Scientist: The target is a Fic family protein from a Candidatus Woesearchaeota archaeon, possibly just one domain of it: MLTKQDIIEVNKEFDKGRIVNEGSLDFAISSVRKTKDWVTQLAYILRAIIVDHVFEEGNKRTAAALFVGYCKVHKRAYDNYKLELLIRDLILKNITDIAEIRTRIKDAIV

The starting binder is a nanobody, numbered sequentially along its chain: EVQLQASGGGLVQAGGSLRLSCAASGRMIVFSTTAWFRQAPGKEREFVTAIKGLSGRTSYTDSVKGRFTISRDNAKNTVYLEMNSLKPEDTAVYYCATMRRRSGVSVEPESSYKYWGQGTQVTVSS

Backbone model:
Amino acid sequence: MLTKQDIIEVNKEFDKGRIVNEGSLDFAISSVRKTKDWVTQLAYILRAIIVDHVFEEGNKRTAAALFVGYCKVHKRAYDNYKLELLIRDLILKNITDIAEIRTRIKDAIV
Amino acid sequence: EVQLQASGGGLVQAGGSLRLSCAASGRMIVFSTTAWFRQAPGKEREFVTAIKGLSGRTSYTDSVKGRFTISRDNAKNTVYLEMNSLKPEDTAVYYCATMRRRSGVSVEPESSYKYWGQGTQVTVSS
């Protein structure tokens, strides 16, 4: 199960692991623990990191890495272009609805 | 807290095979480099093999290339070491470890590995 420390360590690949919005990260982790649906789990994580800006820097790359890791755990391929579009759209359109984020995640999975 | 459990060791004749397992909890190994080290009696602990985080790229010390294979099951959060064509020189306690942080080098020094399992004994008889 994905932990808060896992997310911090992934950000450290791109920046310092410095959290600037811990409340959103804690809520996302709590939400992950309430479901076994990994697409829903990933939706909460991407919303926190991208829309809520959990880290000082490297949020886009952190989100992308977590998406890829989830796909590897669940043995699913993904479309890299659609992953980039998902991340861009979350930012540009300020998408906060979990059901919509789930749909976009599914669109990026092959 | 990160915990690693190494298992699968035992006594085997030269030329035989064993499969070691390193089960992890408290951390998803898909995001971290995991390695096997070994320590023979009276010797320093030495690097054997590693599998890198997301890339899954593997590396091996020269003495085990072609005989040992590291692999990972991300869904089970477990790393495996398949050891074939075993030699008495492979006799050692085998440890699995995970890295705290990345570097640009292909083989990370032992000091880069923060979390260590208890070892499993591999004994290869003549």
């Amino acid at each position: 199960m994905l932990t808060k420390q896992d997310i911090i360590e992934v950000n450290k690949e791109f920046d310092k692991g410095r959290i600037v919005n811990e409340g959103s990260l804690d809520f996302a982790i709590s939400s992950v623990r309430k479901t076994k649906d990994w697409v829903t789990q990933l939706a909460y994580i991407l919303r926190a990191i991208i829309v809520d800006h959990v880290f000082e820097e490297g949020n886009k790359r952190t989100a992308a890495a977590l998406f890829v890791g989830y796909c590897k755990v669940h043995k699913r391929a993904y479309d890299n272009y659609k992953l980039e579009l998902l991340i861009r759209d979350l930012i540009l359109k300020n998408i906060t609805d979990i059901a919509e984020i789930r749909t976009r995640i599914k669109d990026a999975i092959v | 807290e990160v915990q690693l459990q190494a298992s699968g060791g035992g006594l085997v004749q030269a030329g035989g095979s064993l499969r070691l397992s390193c089960a992890a909890s408290g951390r998803m190994i898909v995001f971290s480099t995991t390695a096997w080290f070994r320590q023979a009696p009276g010797k320093e602990r030495e690097f054997v093999t590693a599998i890198k985080g997301l890339s899954g790229r593997t590396s091996y010390t020269d003495s085990v290339k072609g005989r040992f294979t590291i692999s990972r099951d991300n869904a089970k959060n477990t790393v495996y070491l398949e050891m074939n064509s075993l030699k008495p020189e492979d006799t050692a306690v085998y440890y699995c470890a995970t890295m705290r942080r990345r570097s640009g080098v292909s083989v990370e020094p032992e000091s880069s590995y923060k979390y260590w399992g208890q070892g499993t004994q591999v004994t290869v008889s003549s």

Where does it sit?

Colleague: Against the target's N-terminal stretch and a helix that includes A65 to V73. In the binder's CDR1, M28 rests on target M1, L2 and D6, V30 on G69, K72 and V73, and F31 on L2, V10, L66 and G69. L54 in CDR2 meets target A65 and V68, and framework N74 touches V73. In CDR3, R102 forms a salt bridge with target E13, while R100 lies near K12. All structures and outcomes here come from prediction, and no binding has been measured.

Scientist: What does V30→E do?

Colleague: Computed binding goes down sharply. Valine fits against target G69, K72 and V73, whereas the glutamate variant cannot be placed reliably. Even with a lysine nearby, this spot probably suits a nonpolar group better than a charge that must shed water.

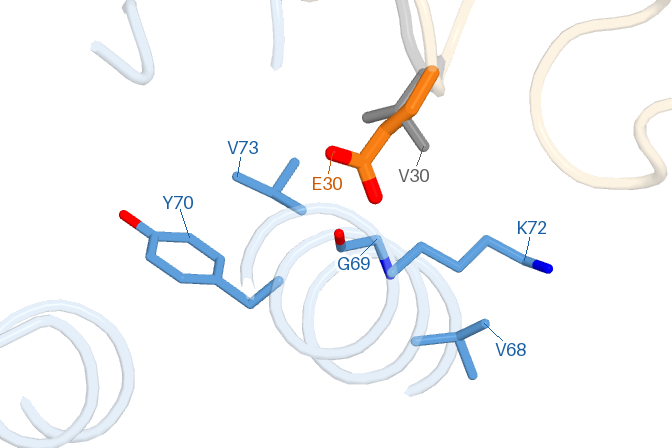
V30→E laid onto the earlier pose near target G69, K72 and V73, with the old side chain gray, the new one orange and target residues blue. Each close-up shows one of several predicted models, with close polar atoms joined by dashes; the text counts only contacts that most of the models share.

Scientist: And F31→I, next door?

Colleague: It is a much poorer predicted binder than the parent, the best design so far. The phenylalanine spans target L2, V10, L66 and G69, and with isoleucine the binding mode becomes uncertain. Both are hydrophobic, so the ring's size and shape seem to matter.

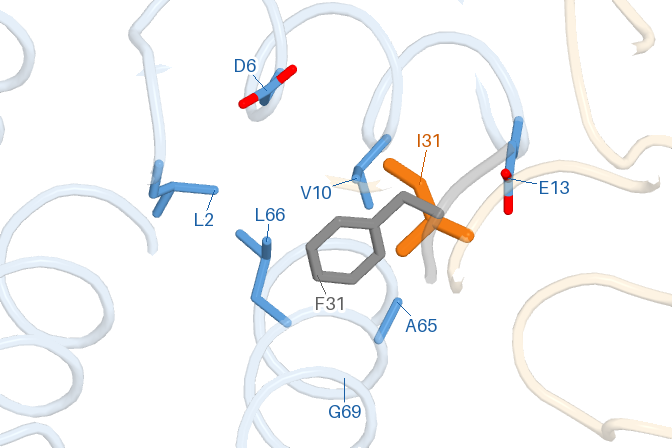
F31→I with target L2, V10, L66 and G69.

Scientist: What about R102→M together with S103→R in CDR3?

Colleague: That variant scores above the parent and takes its place. Binder R102 gives up its salt bridge to target E13, but M102 lies against V10 and E13 and makes a backbone hydrogen bond with E13. Position 103, which had no steady contact as serine, takes over the bridge. Binder R27 also reaches target D6 and E9. Adding nonpolar contact while keeping the charge pair may help, but neither replacement can be credited alone.

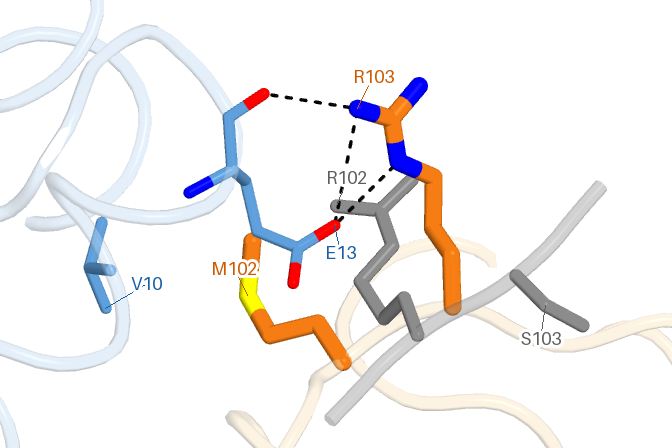
R102→M and S103→R with target V10 and E13, the old binder laid onto the new pose.

Scientist: How does F31→L fare?

Colleague: It is predicted to impair binding severely. Of the target residues the ring covers, leucine keeps only V10, losing L2, L66 and G69, and binder M28 no longer rests against D6. Apparently leucine cannot fill the same space.

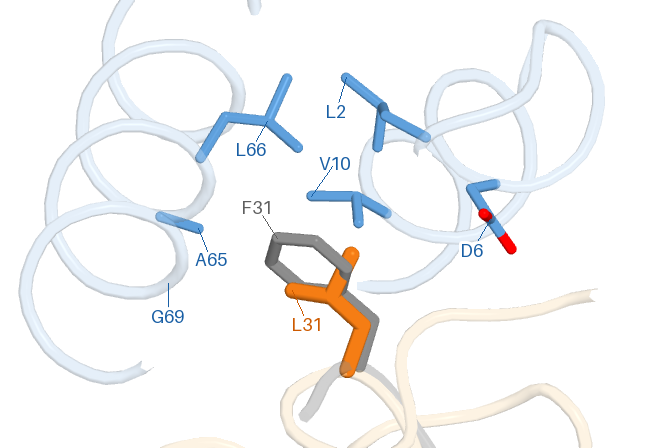
F31→L with target L2, V10, L66 and G69.

Scientist: What happens with R27→K in CDR1?

Colleague: Computed binding stays about the same, so the parent stands. Lysine keeps the salt bridge to target D6 but loses arginine's close fit against D6 and E9, while binder M102 picks up target F14. The two basic residues look interchangeable here.

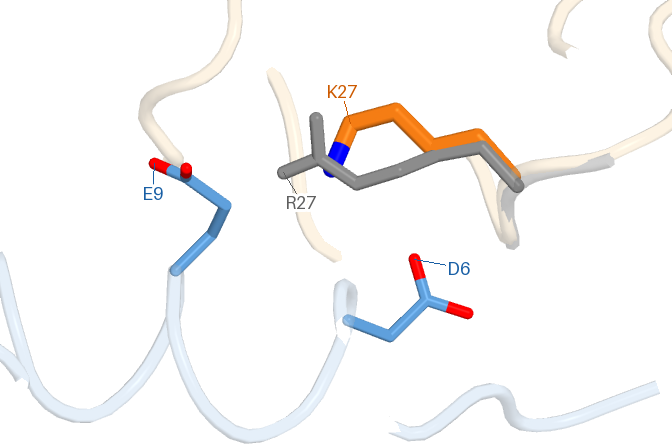
R27→K with target D6 and E9.

Scientist: And R101→P in CDR3?

Colleague: It scores level with the parent and is not kept. Arginine's salt bridge to target E13 gives way to simple contact from the proline ring. Binder M102 loses its hold on E13 and R27 leaves E9, while R100 settles against target K12 and R103 nears the like-charged R61. The loop seems to tolerate this reshuffling.

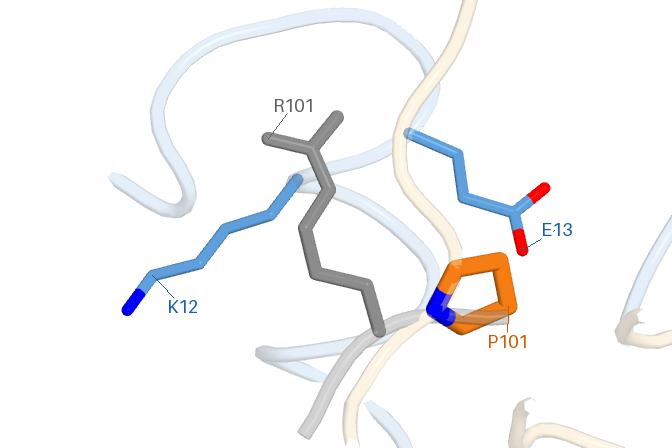
R101→P with target K12 and E13.

Scientist: What does L54→Y do in CDR2?

Colleague: The variant scores far below the parent. Like leucine, tyrosine touches target A65 and V68 and keeps the backbone hydrogen bond to K72. Binder R103 loses its salt bridge to target E13, but the contacts hardly explain so large a drop. The rigid ring may be too bulky against this helix.

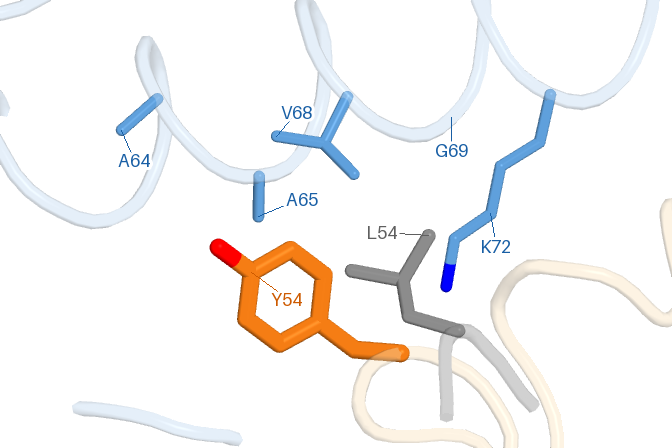
L54→Y with target A65, V68 and K72.

Scientist: How about F31→N?

Colleague: Computed binding goes down steeply, and no dependable pose emerges. A small polar amide is presumably a poor substitute for the ring among target L2, V10 and L66. As with isoleucine and leucine, the broad aromatic surface is missing.

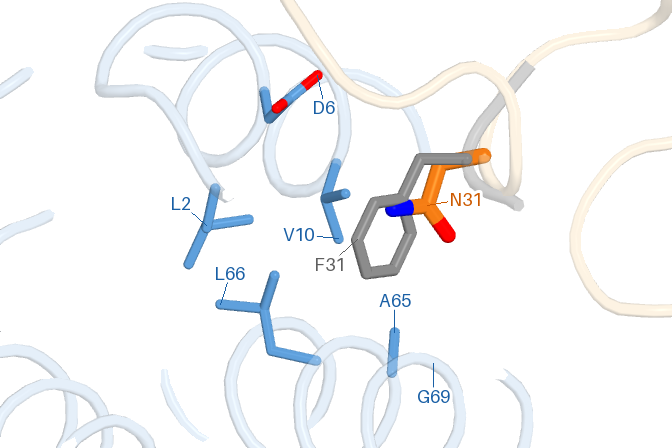
F31→N laid onto the earlier pose near target L2, V10, L66 and G69.

Scientist: And L54→A?

Colleague: That makes a far poorer predicted binder. Leucine reaches target A65 and V68, but with only a methyl group there, the nanobody's placement is in doubt. Taken with tyrosine, this suggests the position needs a nonpolar side chain of intermediate size.

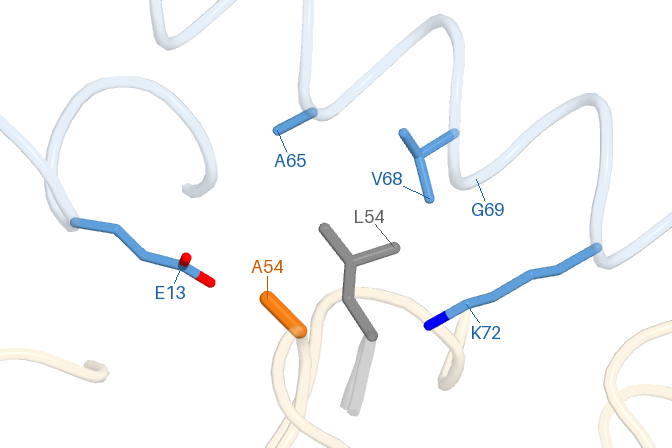
L54→A with target A65, V68 and K72.

Scientist: What comes of M28→R in CDR1?

Colleague: The replacement is predicted to impair binding greatly. Arginine still touches target D6 and keeps the backbone hydrogen bond to it, but loses methionine's contacts with M1 and L2. Binder R27 also leaves target E9. No salt bridge forms to compensate, so the lost hydrophobic contact is the likely cost.

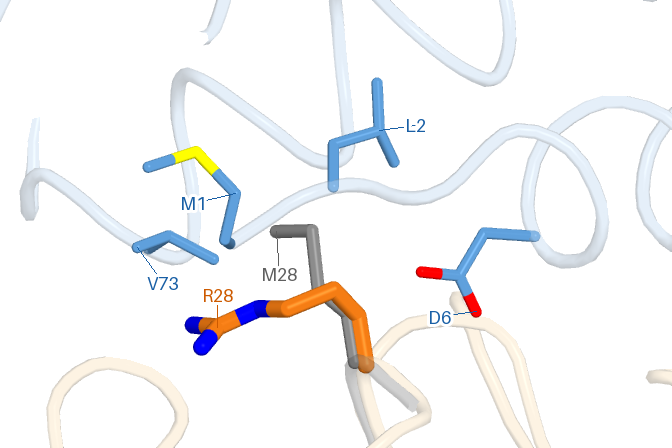
M28→R with target M1, L2 and D6.

Scientist: What about R100→Y in CDR3?

Colleague: Computed binding goes up, and this becomes the parent. The arginine sat close to target K12, another positive charge, while tyrosine lies against E9. Binder R103 gains contact with target F14, and R27 loses E9. Relief of repulsion and the ring's new contact could both contribute.

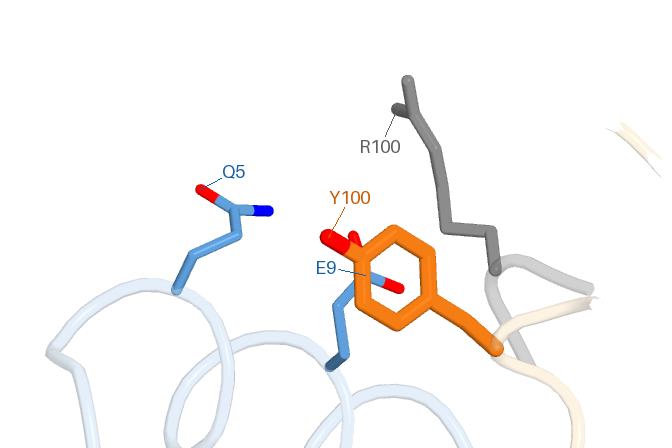
R100→Y with target Q5 and E9.

Scientist: And R101→Q combined with R103→Q?

Colleague: Predicted binding is essentially unchanged, so both arginines stay. Binder position 101 only grazes target E13 either way. R103 has a salt bridge and hydrogen bonds with E13 and leans on F14, whereas Q103 merely brushes them. Meanwhile binder M102 gains target F14 and A65, and L54 lies closer against K72, which may offset the loss. The salt bridge appears dispensable.

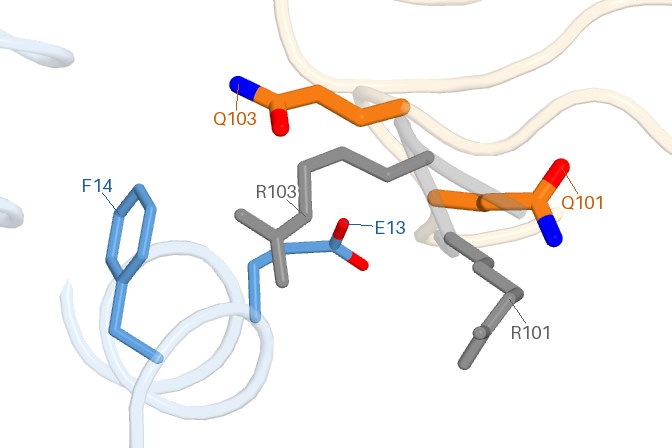
R101→Q and R103→Q with target E13 and F14.

Scientist: What does S112→N do, further along CDR3?

Colleague: It scores about even with the parent and is set aside. Neither serine nor asparagine touches the target consistently, which fits the lack of effect. Elsewhere, binder R101 pairs with target E13, M102 gains F14 and F31 loses L2, with no net consequence.

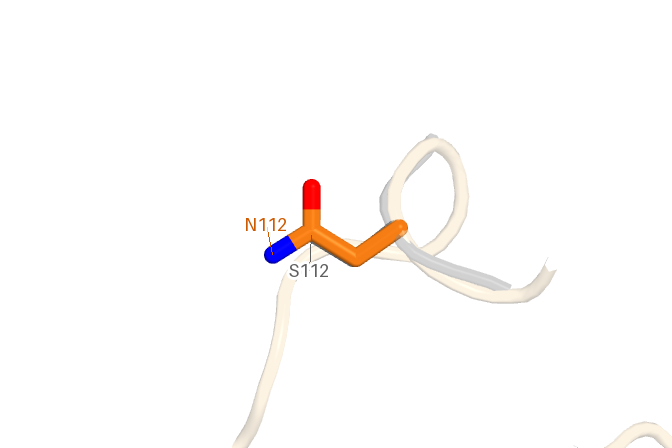
S112→N, with no target residue close enough to be drawn.

Scientist: How does V30→T turn out?

Colleague: It is a poorer predicted binder, though the drop is smaller than with glutamate. Threonine keeps target G69 but loses valine's contacts with K72 and V73. It has nearly the same shape, with a hydroxyl in place of a methyl, so polarity is the probable problem.

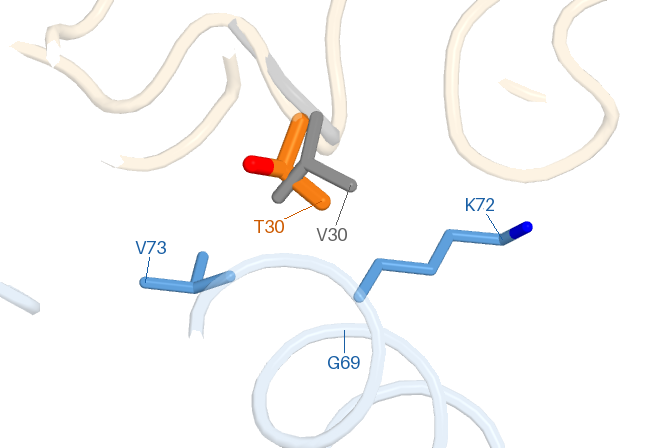
V30→T with target G69, K72 and V73.

Scientist: And L54→M?

Colleague: Computed binding holds steady, and leucine stays. Methionine preserves the contacts with target A65 and V68 and the backbone hydrogen bond to K72, and adds G69. Binder M102 also gains target F14. A flexible nonpolar chain of about leucine's size seems to fit where alanine and tyrosine do not.

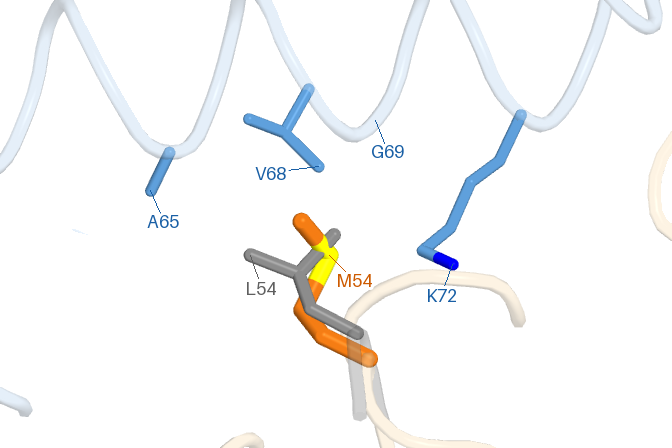
L54→M with target A65, V68, G69 and K72.

Scientist: What about R27→M?

Colleague: It is predicted to improve binding greatly, and it becomes the parent. Arginine's salt bridge to target D6 disappears, and methionine only skims that residue. Binder R101 bridges to target E13 and M102 gains F14, while F31 loses L2, and R103 loses its bridge to E13 and nears R61. These contacts don't explain the gain. Since lysine changes little, shedding the positive charge may be what helps, but that is an inference.

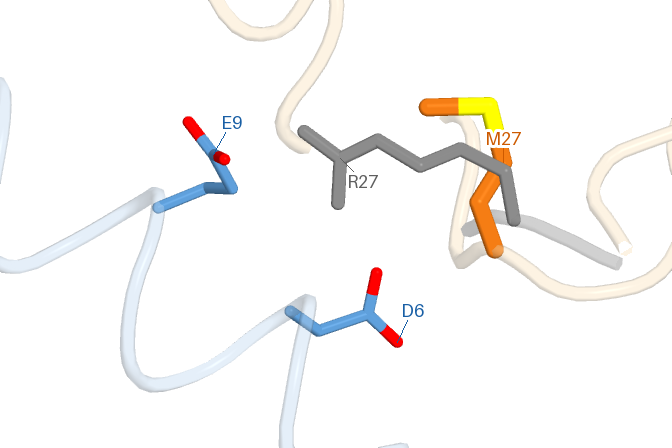
R27→M with target D6 and E9.

Scientist: Which design is best overall?

Colleague: That one, which carries R27→M, R100→Y, R102→M and S103→R. It scores far above the start, and its interface is predicted with confidence. Its sequence is: EVQLQASGGGLVQAGGSLRLSCAASGMMIVFSTTAWFRQAPGKEREFVTAIKGLSGRTSYTDSVKGRFTISRDNAKNTVYLEMNSLKPEDTAVYYCATMYRMRGVSVEPESSYKYWGQGTQVTVSS

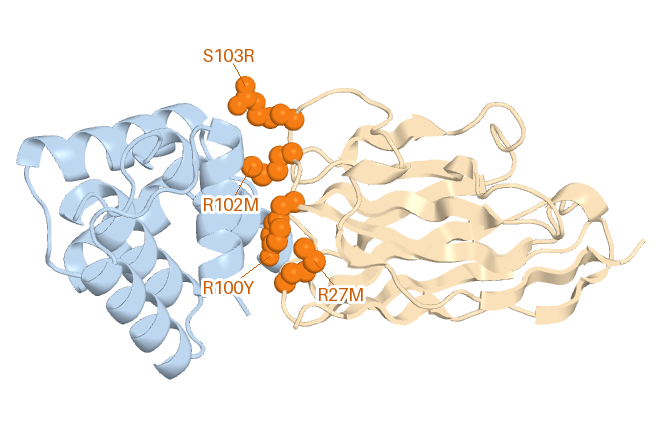
The whole final complex, with the target pale blue, the binder pale orange and side chains that differ from the start as orange spheres.

Scientist: So what does this target want from a binder?

Colleague: The predictions favor a hydrophobic core from CDR1 and CDR2. That means methionine at binder 28 against target M1 and L2, valine at 30 against G69, K72 and V73, and phenylalanine at 31 against V10, L66 and G69. Position 54 needs a medium nonpolar chain, leucine or methionine, over target A65 and V68.

Around that core, they favor tyrosine at binder 100, which in the final model lies along target Q5, D6 and E9 and hydrogen-bonds to D6, and methionine over a basic residue at 27. M102 and R103 help as a pair, with M102 covering target E13, F14 and A65, and both making backbone hydrogen bonds with E13. Binder positions 101, 103 and 112 tolerate the alternatives tried.

The predictions argue against arginine at binder 28, polar or charged groups at 30, smaller side chains at 31, very small or bulky ones at 54, and a positive charge near target K12. Although the site has several acidic residues, close nonpolar fit appears to count for more than any individual salt bridge.